The target is methylated-DNA--protein-cysteine methyltransferase from Salmonella typhimurium: MLRLLEEKIATPLGPLWVVCDEQFRLRAIEWEQYRDRMEQLLNIHYRHEGYERVSATNPGGLSDKLADYFAGNLAVIDTLETATGGTPFQREVWQALRAIPCGQVMHYGQLAAQLGRPGAARAVGAANGANPISIVVPCHRVIGRNGTLTGYAGGVQRKEWLLRHEGYLLL

The starting design is a 93-residue minibinder: MSIRLQYFSEEGDRKLYLFQDFKRNKAVVIVDDGDTVRRMEIDLDPFSTFSEYLDDPDVERAFDRLDEAVDRGEDVEEALRELERAIERARRR

The two are predicted to dock like this:
Amino acid sequence: MLRLLEEKIATPLGPLWVVCDEQFRLRAIEWEQYRDRMEQLLNIHYRHEGYERVSATNPGGLSDKLADYFAGNLAVIDTLETATGGTPFQREVWQALRAIPCGQVMHYGQLAAQLGRPGAARAVGAANGANPISIVVPCHRVIGRNGTLTGYAGGVQRKEWLLRHEGYLLL
Amino acid sequence: MSIRLQYFSEEGDRKLYLFQDFKRNKAVVIVDDGDTVRRMEIDLDPFSTFSEYLDDPDVERAFDRLDEAVDRGEDVEEALRELERAIERARRR
Repeated sequence: MLRLLEEKIATPLGPLWVVCDEQFRLRAIEWEQYRDRMEQLLNIHYRHEGYERVSATNPGGLSDKLADYFAGNLAVIDTLETATGGTPFQREVWQALRAIPCGQVMHYGQLAAQLGRPGAARAVGAANGANPISIVVPCHRVIGRNGTLTGYAGGVQRKEWLLRHEGYLLL
Repeated sequence: MSIRLQYFSEEGDRKLYLFQDFKRNKAVVIVDDGDTVRRMEIDLDPFSTFSEYLDDPDVERAFDRLDEAVDRGEDVEEALRELERAIERARRR
């Protein structure tokens, strides 16, 4: 039985759920707009173990650290521990996303090649879209072949904002 | 919202969208070729993401072919049907 500590925090991009385990490893970060998706991913990943959701305030200091990220302390998200379900391939992709430096982006094909799977760009793109932990696993840092932003599940406006906040889209 | 974008590609006016509807357990595939919009819904296992299906080599190949056909402005009907059949076979395993 996994106890998941959750808090909804205010951000410039709308309300955001922050979910961690009792060891303060992030398990989900998702916009309130997509709460149904977050709940289904929790079921997909943790139904066999079983889980319960418990309201918390600033569990492990994680909510404050996410607020610091939005306030401009961009590197703080690199310090946060995560734990995910997903397939071995999905976890490889999500781990590789965290290696993309703040202020930089990657195309799906570049990421696939970096993983030793140069023919798997589309599977990488789909795994990117299945990311359970927005922002901290920075799926917003992966862009389309032509530099398009329309590949972000949280919405183009949020992706654009996050990239500008991180210093990529300064124009 | 239970519907969320899982994959997107674009080449000129041509776009491929894949959404997952987590409430209805469907992949919703939309191809916009600049002139017309094609839509197909494919049943998914309620405890899987679309991304997990791409571990199956037949599903991956069908999806790659669909995306390539969209990029090249080619007819997508066969690729869409192949994707649907590949997912159906993978789901039954």

The site includes target helix residues from D36 to R47, F89 and Q90, and from R122 to A130, along with loop residues such as T87, R117, T150 and G151. The binder meets it with its first strand, its first two helices and several loops. All structures and binding outcomes here are computed predictions, and none comes from an assay. Each design makes one substitution in the parent sequence, meaning the best design so far.

## S51N

What is your verdict on binder substitution S51N: a help, a hindrance, or neither?

Result: A large hindrance to predicted binding. In the binder's first helix, S51 rests against target A126 and hydrogen-bonds to target Q90 and the backbone of A127. With asparagine, the binder cannot be placed reliably, perhaps because the longer amide does not fit where the hydroxyl does. S51 stays.

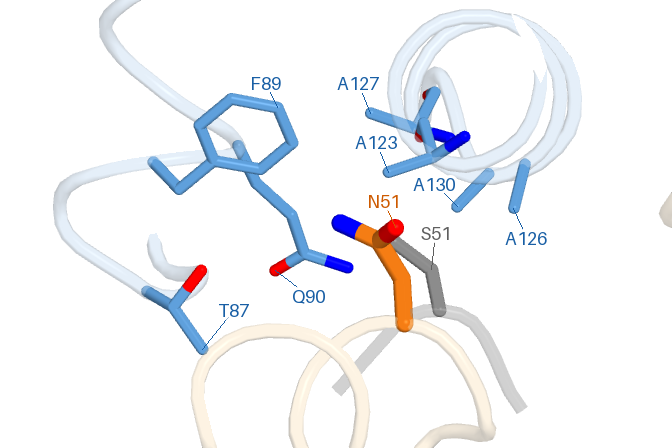
S51N, with the old side chain in gray, the new one in orange, and target residues including Q90, A126 and A127 in blue. Here and below, any dashes link polar atoms that lie close in one sampled model; the discussion ignores those that don't recur across predictions.

## R4F

Would you expect R4F to destabilise the binder–target complex?

Result: No, the complex is predicted to be stabilised. On the first strand, binder R4 forms a salt bridge with target E30 and contacts Y34, R37 and A153, but its positive charge lies close to that of R37. Phenylalanine gives up E30 and A153 while still lying against Y34 and R37, plausibly keeping useful packing without the repulsion. Among other shifts, binder D55 reaches target F89 and binder E60 pairs with target R122. R4F joins the parent sequence.

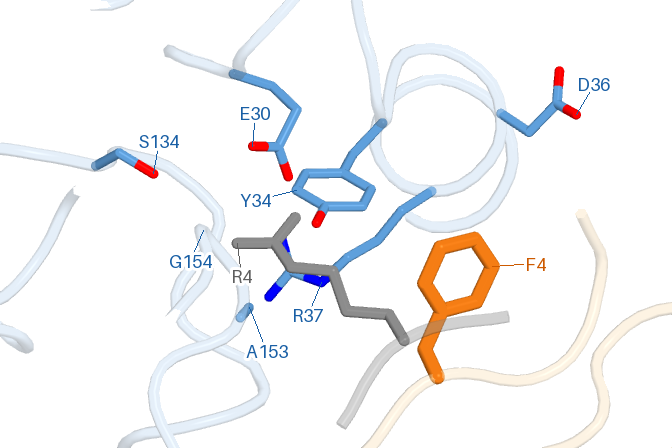
R4F among target residues including E30, Y34, R37 and A153.

## M1V

Does the M1V design bind the target less or more avidly than the parent sequence?

Result: About equally avidly, by prediction. Binder M1 leans on target Y34, whereas V1 makes a backbone hydrogen bond to target D36. The end of the chain seems to accept either arrangement, and M1 is retained.

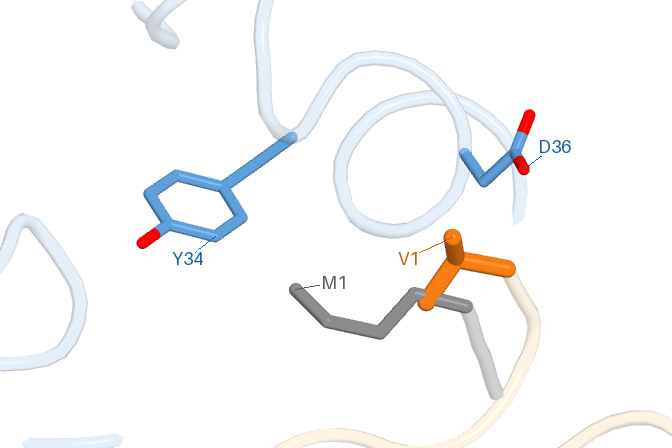
M1V beside target Y34 and D36.

## E10T

True or false: compared with the parent sequence, E10T changes binding very little.

Result: False; predicted binding deteriorates. On the first strand, binder E10 only grazes target T148, and threonine makes a hydrogen bond to it. Elsewhere, however, binder S51 loses its bond to the target A127 backbone, and binder D55 and E60 lose their links to target F89 and R122. The local gain may not repay these shifts, and E10 stays.

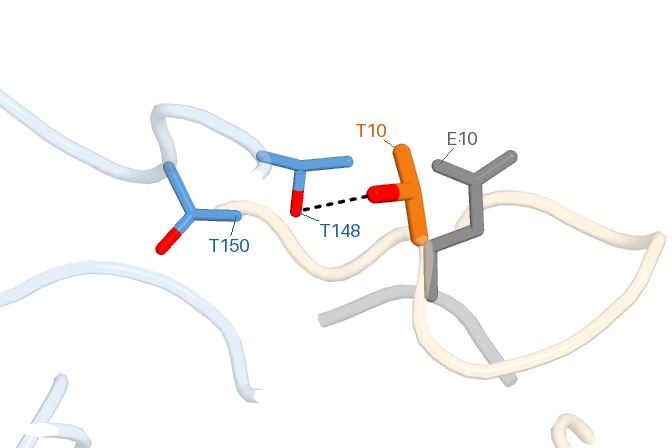
E10T with target T148 and T150.

## E60R

Can you tell me whether E60R improves or worsens binding?

Result: It probably worsens predicted binding. In the second helix, binder E60 holds target R122 through a salt bridge and a backbone hydrogen bond. Arginine has neither and merely brushes target A120 and A123. A positive charge likely suits this arginine-bearing surface poorly. The parent sequence keeps E60.

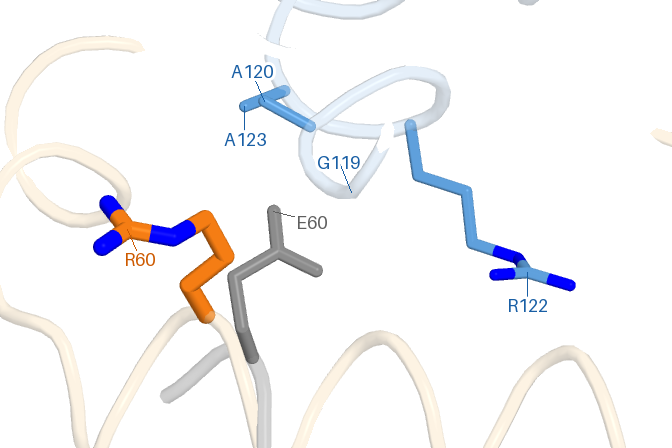
E60R near target G119, A120, R122 and A123.

## Y7D

Which label fits Y7D: beneficial, detrimental, or neutral?

Result: Detrimental to modelled binding. From the first strand, the ring of binder Y7 lies across target A121, R122, G125 and A126. Aspartate has only a glancing contact with target T150, and the binder shifts position. The small residues of this target helix probably offer a shelf that a ring can cover and a short, charged side chain cannot. Y7 is kept.

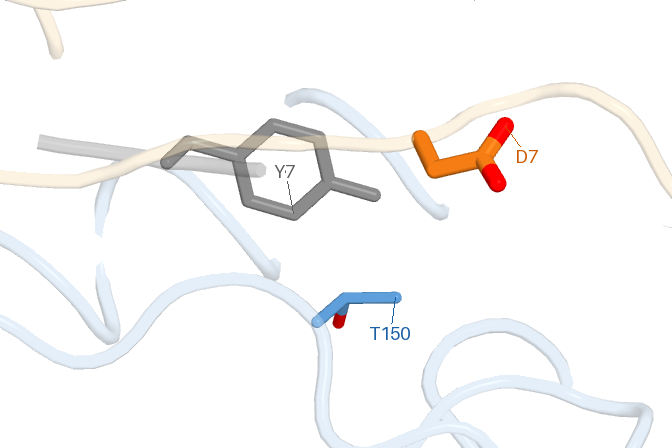
Y7D and target T150, with the old binder laid onto the new pose.

## D55Y

Could you give me your verdict on D55Y: a help, a hindrance, or neither?

Result: A severe hindrance, as computed. Binder D55, in the first helix, sits against target F89. Tyrosine might seem a natural partner for that ring, yet no dependable binding arrangement emerges. M1V loses the same F89 contact at no clear cost, so added bulk or lost charge is the likelier cause. D55 stays.

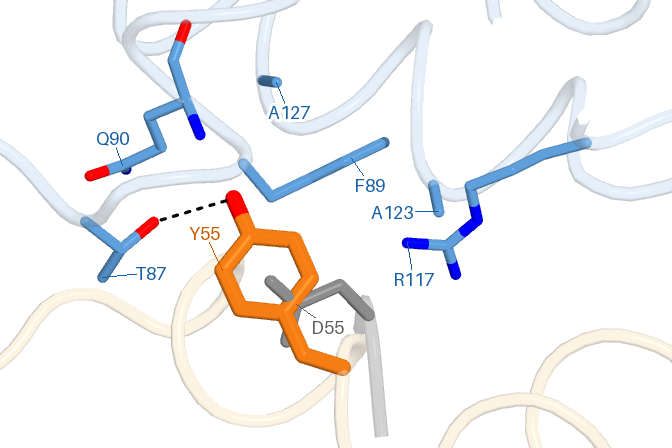
D55Y with target residues including T87, F89 and R117.

## S51T

Would you expect S51T to destabilise the complex?

Result: Yes, it is predicted to be greatly destabilised. Threonine retains the hydroxyl that binder S51 offers to target Q90 and A127, but the binder's placement becomes uncertain. The extra methyl group may find no room so close to the target helix. The substitution is discarded.

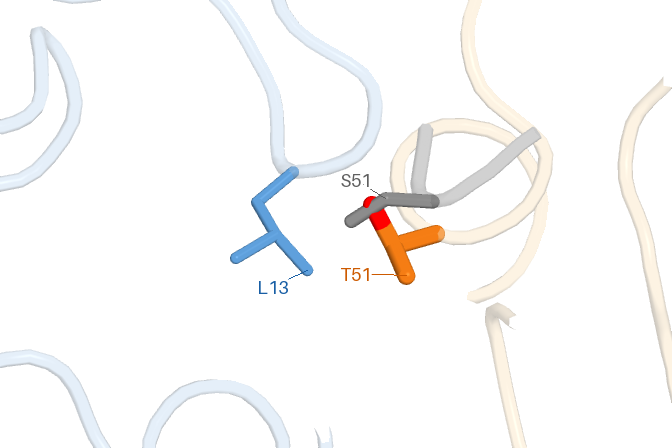
S51T and target L13, with the old binder superimposed on the new pose.

## S51G

May I ask whether the S51G design binds less or more avidly than the parent sequence?

Result: Far less avidly, the prediction says. Glycine cannot crowd target A126, but it has no side chain to bond with target Q90 or A127, and again there is no trustworthy model of the complex. Taken with asparagine and threonine, this suggests that the position needs both small size and a hydroxyl. Serine remains.

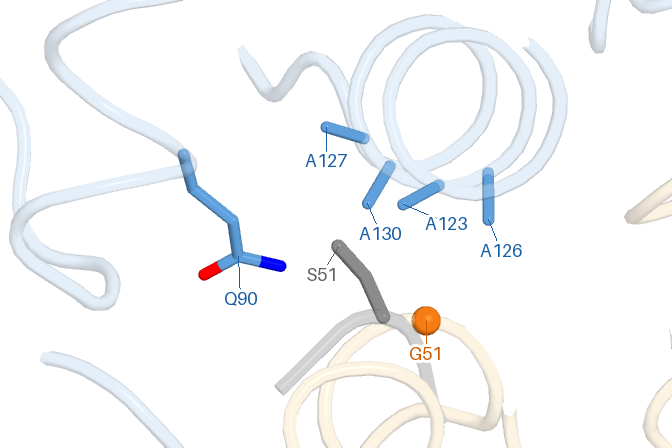
S51G facing target Q90, A123, A126, A127 and A130.

## T49K

True or false: T49K makes very little difference to binding.

Result: False; expected binding deteriorates sharply. In the loop before the first helix, binder T49 touches target I44 and hydrogen-bonds to target Q90. The lysine design has no convincing bound position. A long, charged side chain probably cannot reproduce this close polar fit, and T49 is kept.

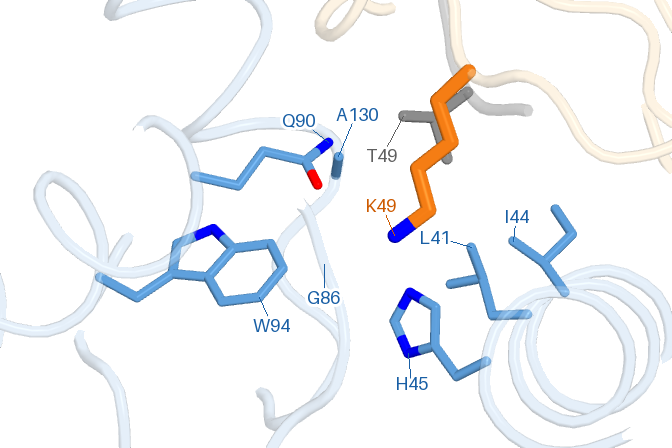
T49K among target residues including L41, I44, Q90 and W94.

## F47D

Does F47D improve or worsen binding to the target?

Result: It improves predicted binding. Binder loop residue F47 rests against target R47, and aspartate turns that contact into a salt bridge. Opposite charge appears to suit the arginine better than a ring does. Other shifts may contribute: binder F4, F8 and F50 gain contact with target D36, G151 and A126, respectively, while binder D55 leaves target F89 and binder E60 loses its bridge to target R122. F47D is carried forward with R4F.

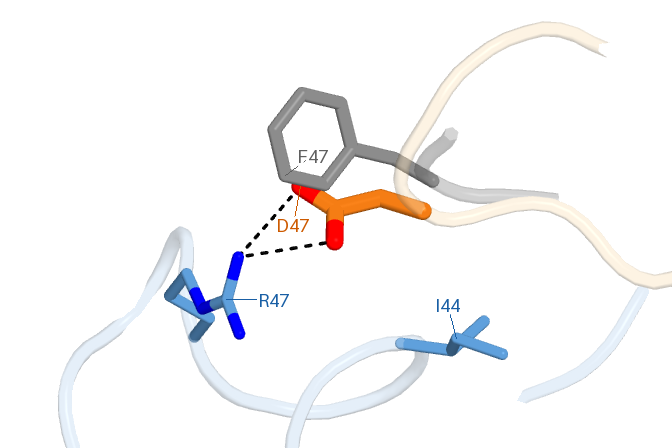
Binder F47D beside target I44 and R47.

## F8E

Which label would you choose for F8E: beneficial, detrimental, or neutral?

Result: Neutral for predicted binding. On the first strand, binder F8 covers target T150 and G151. Glutamate still touches T150 and adds a hydrogen bond to the G151 backbone. That bond may roughly offset the lost ring and the cost of partly shielding a charge from water. The parent sequence is unchanged.

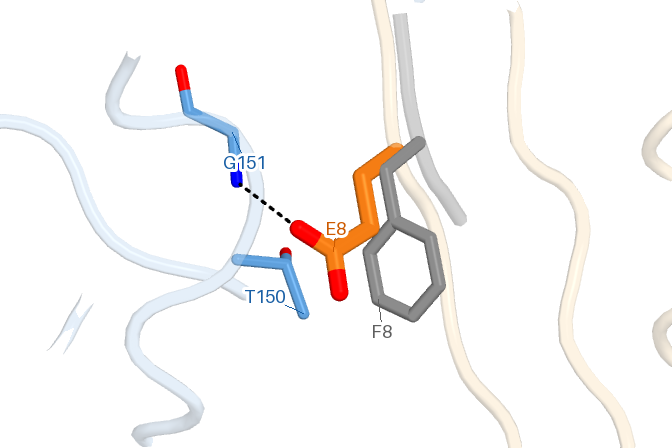
F8E with target T150 and G151.

## E68R

What is your verdict on E68R: a help, a hindrance, or neither?

Result: A hindrance to computed binding. Binder E68, in the second helix, hardly meets target R122, but arginine brings a like charge close to it. Repulsion is the likely cost, suggesting that charge matters even at the margin of the interface. E68 stays.

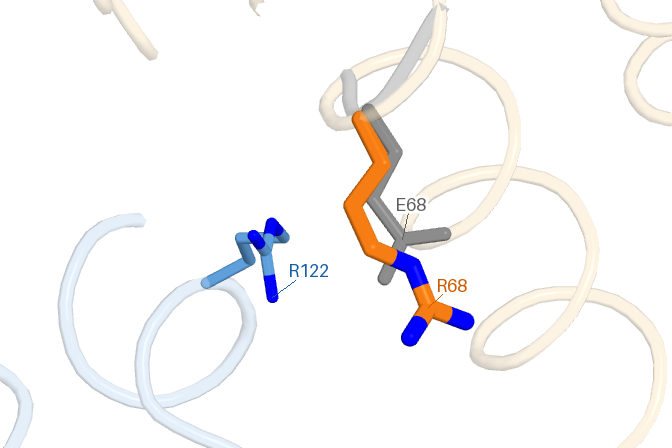
E68R near target R122.

## F22Y

Would you expect F22Y to destabilise the complex?

Result: No, predicted stability stays about the same. Either ring at this binder loop position lies against target Q40 and I44, and the added hydroxyl finds no evident hydrogen-bond partner. F22 is retained.

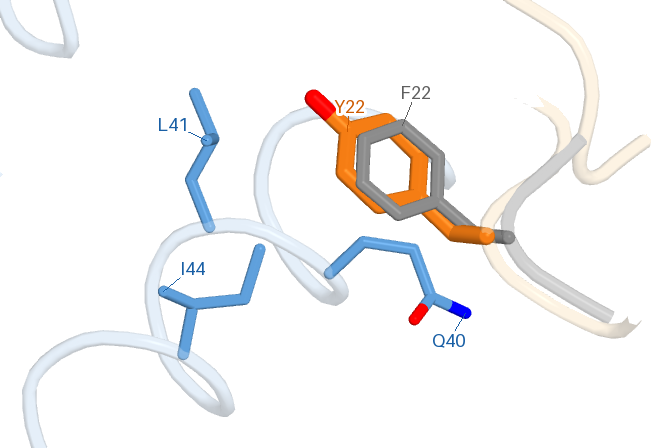
F22Y alongside target Q40, L41 and I44.

## F8S

Does the F8S design bind less or more avidly than the parent sequence?

Result: More avidly, as modelled. Serine gives up the ring's packing against target T150 and G151 and hydrogen-bonds to the G151 backbone. Glutamate also bonds there without a gain, so the bond alone is not the explanation. Serine may benefit from making it with a small, uncharged side chain. F8S is adopted.

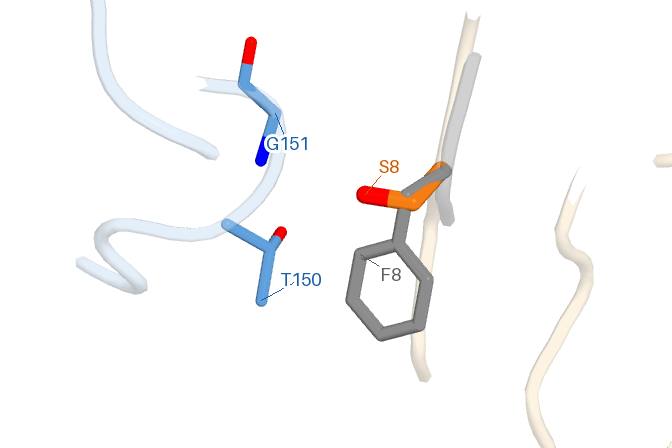
F8S with target T150 and G151.

## What the target asks of a binder

The best design combines R4F, F8S and F47D and is predicted to bind far better than the starting design: MSIFLQYSSEEGDRKLYLFQDFKRNKAVVIVDDGDTVRRMEIDLDPDSTFSEYLDDPDVERAFDRLDEAVDRGEDVEEALRELERAIERARRR

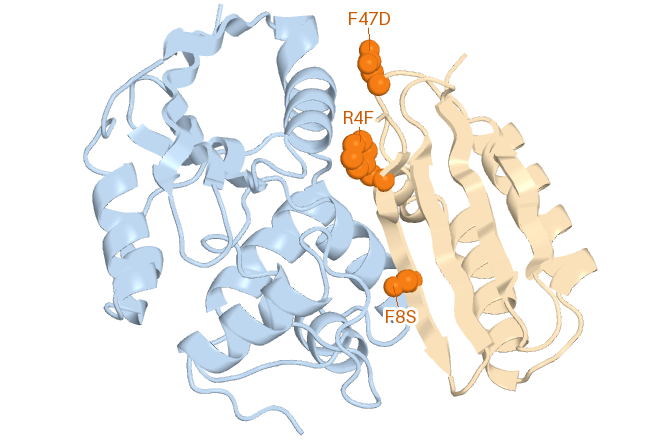
The whole final complex, with the target in pale blue, the binder in pale orange, and the R4F, F8S and F47D side chains as orange spheres.

The predictions favor small hydroxyl side chains facing target Q90: threonine at binder position 49 and serine at 51, which also reaches the target A127 backbone. Every replacement tried at these positions is very costly, as is tyrosine at nearby binder D55.

They favor aromatic rings at binder position 7, across target R122, G125 and A126, and at position 4, against target D36 and R37. Either phenylalanine or tyrosine serves at binder position 22, while position 8 does best with a small, neutral hydrogen-bonding partner for target G151.

They also favor acidic side chains opposite the target's arginines. In the final model, binder D47 pairs with target R47, binder E60 with target R117, binder D64 and D67 with target R122, and binder D71 with target R145, although no substitution tests D64, D67 or D71. By these predictions, a binder should avoid positive charge near target R37 and R122, added bulk around target Q90, and loss of the ring that covers target G125 and A126.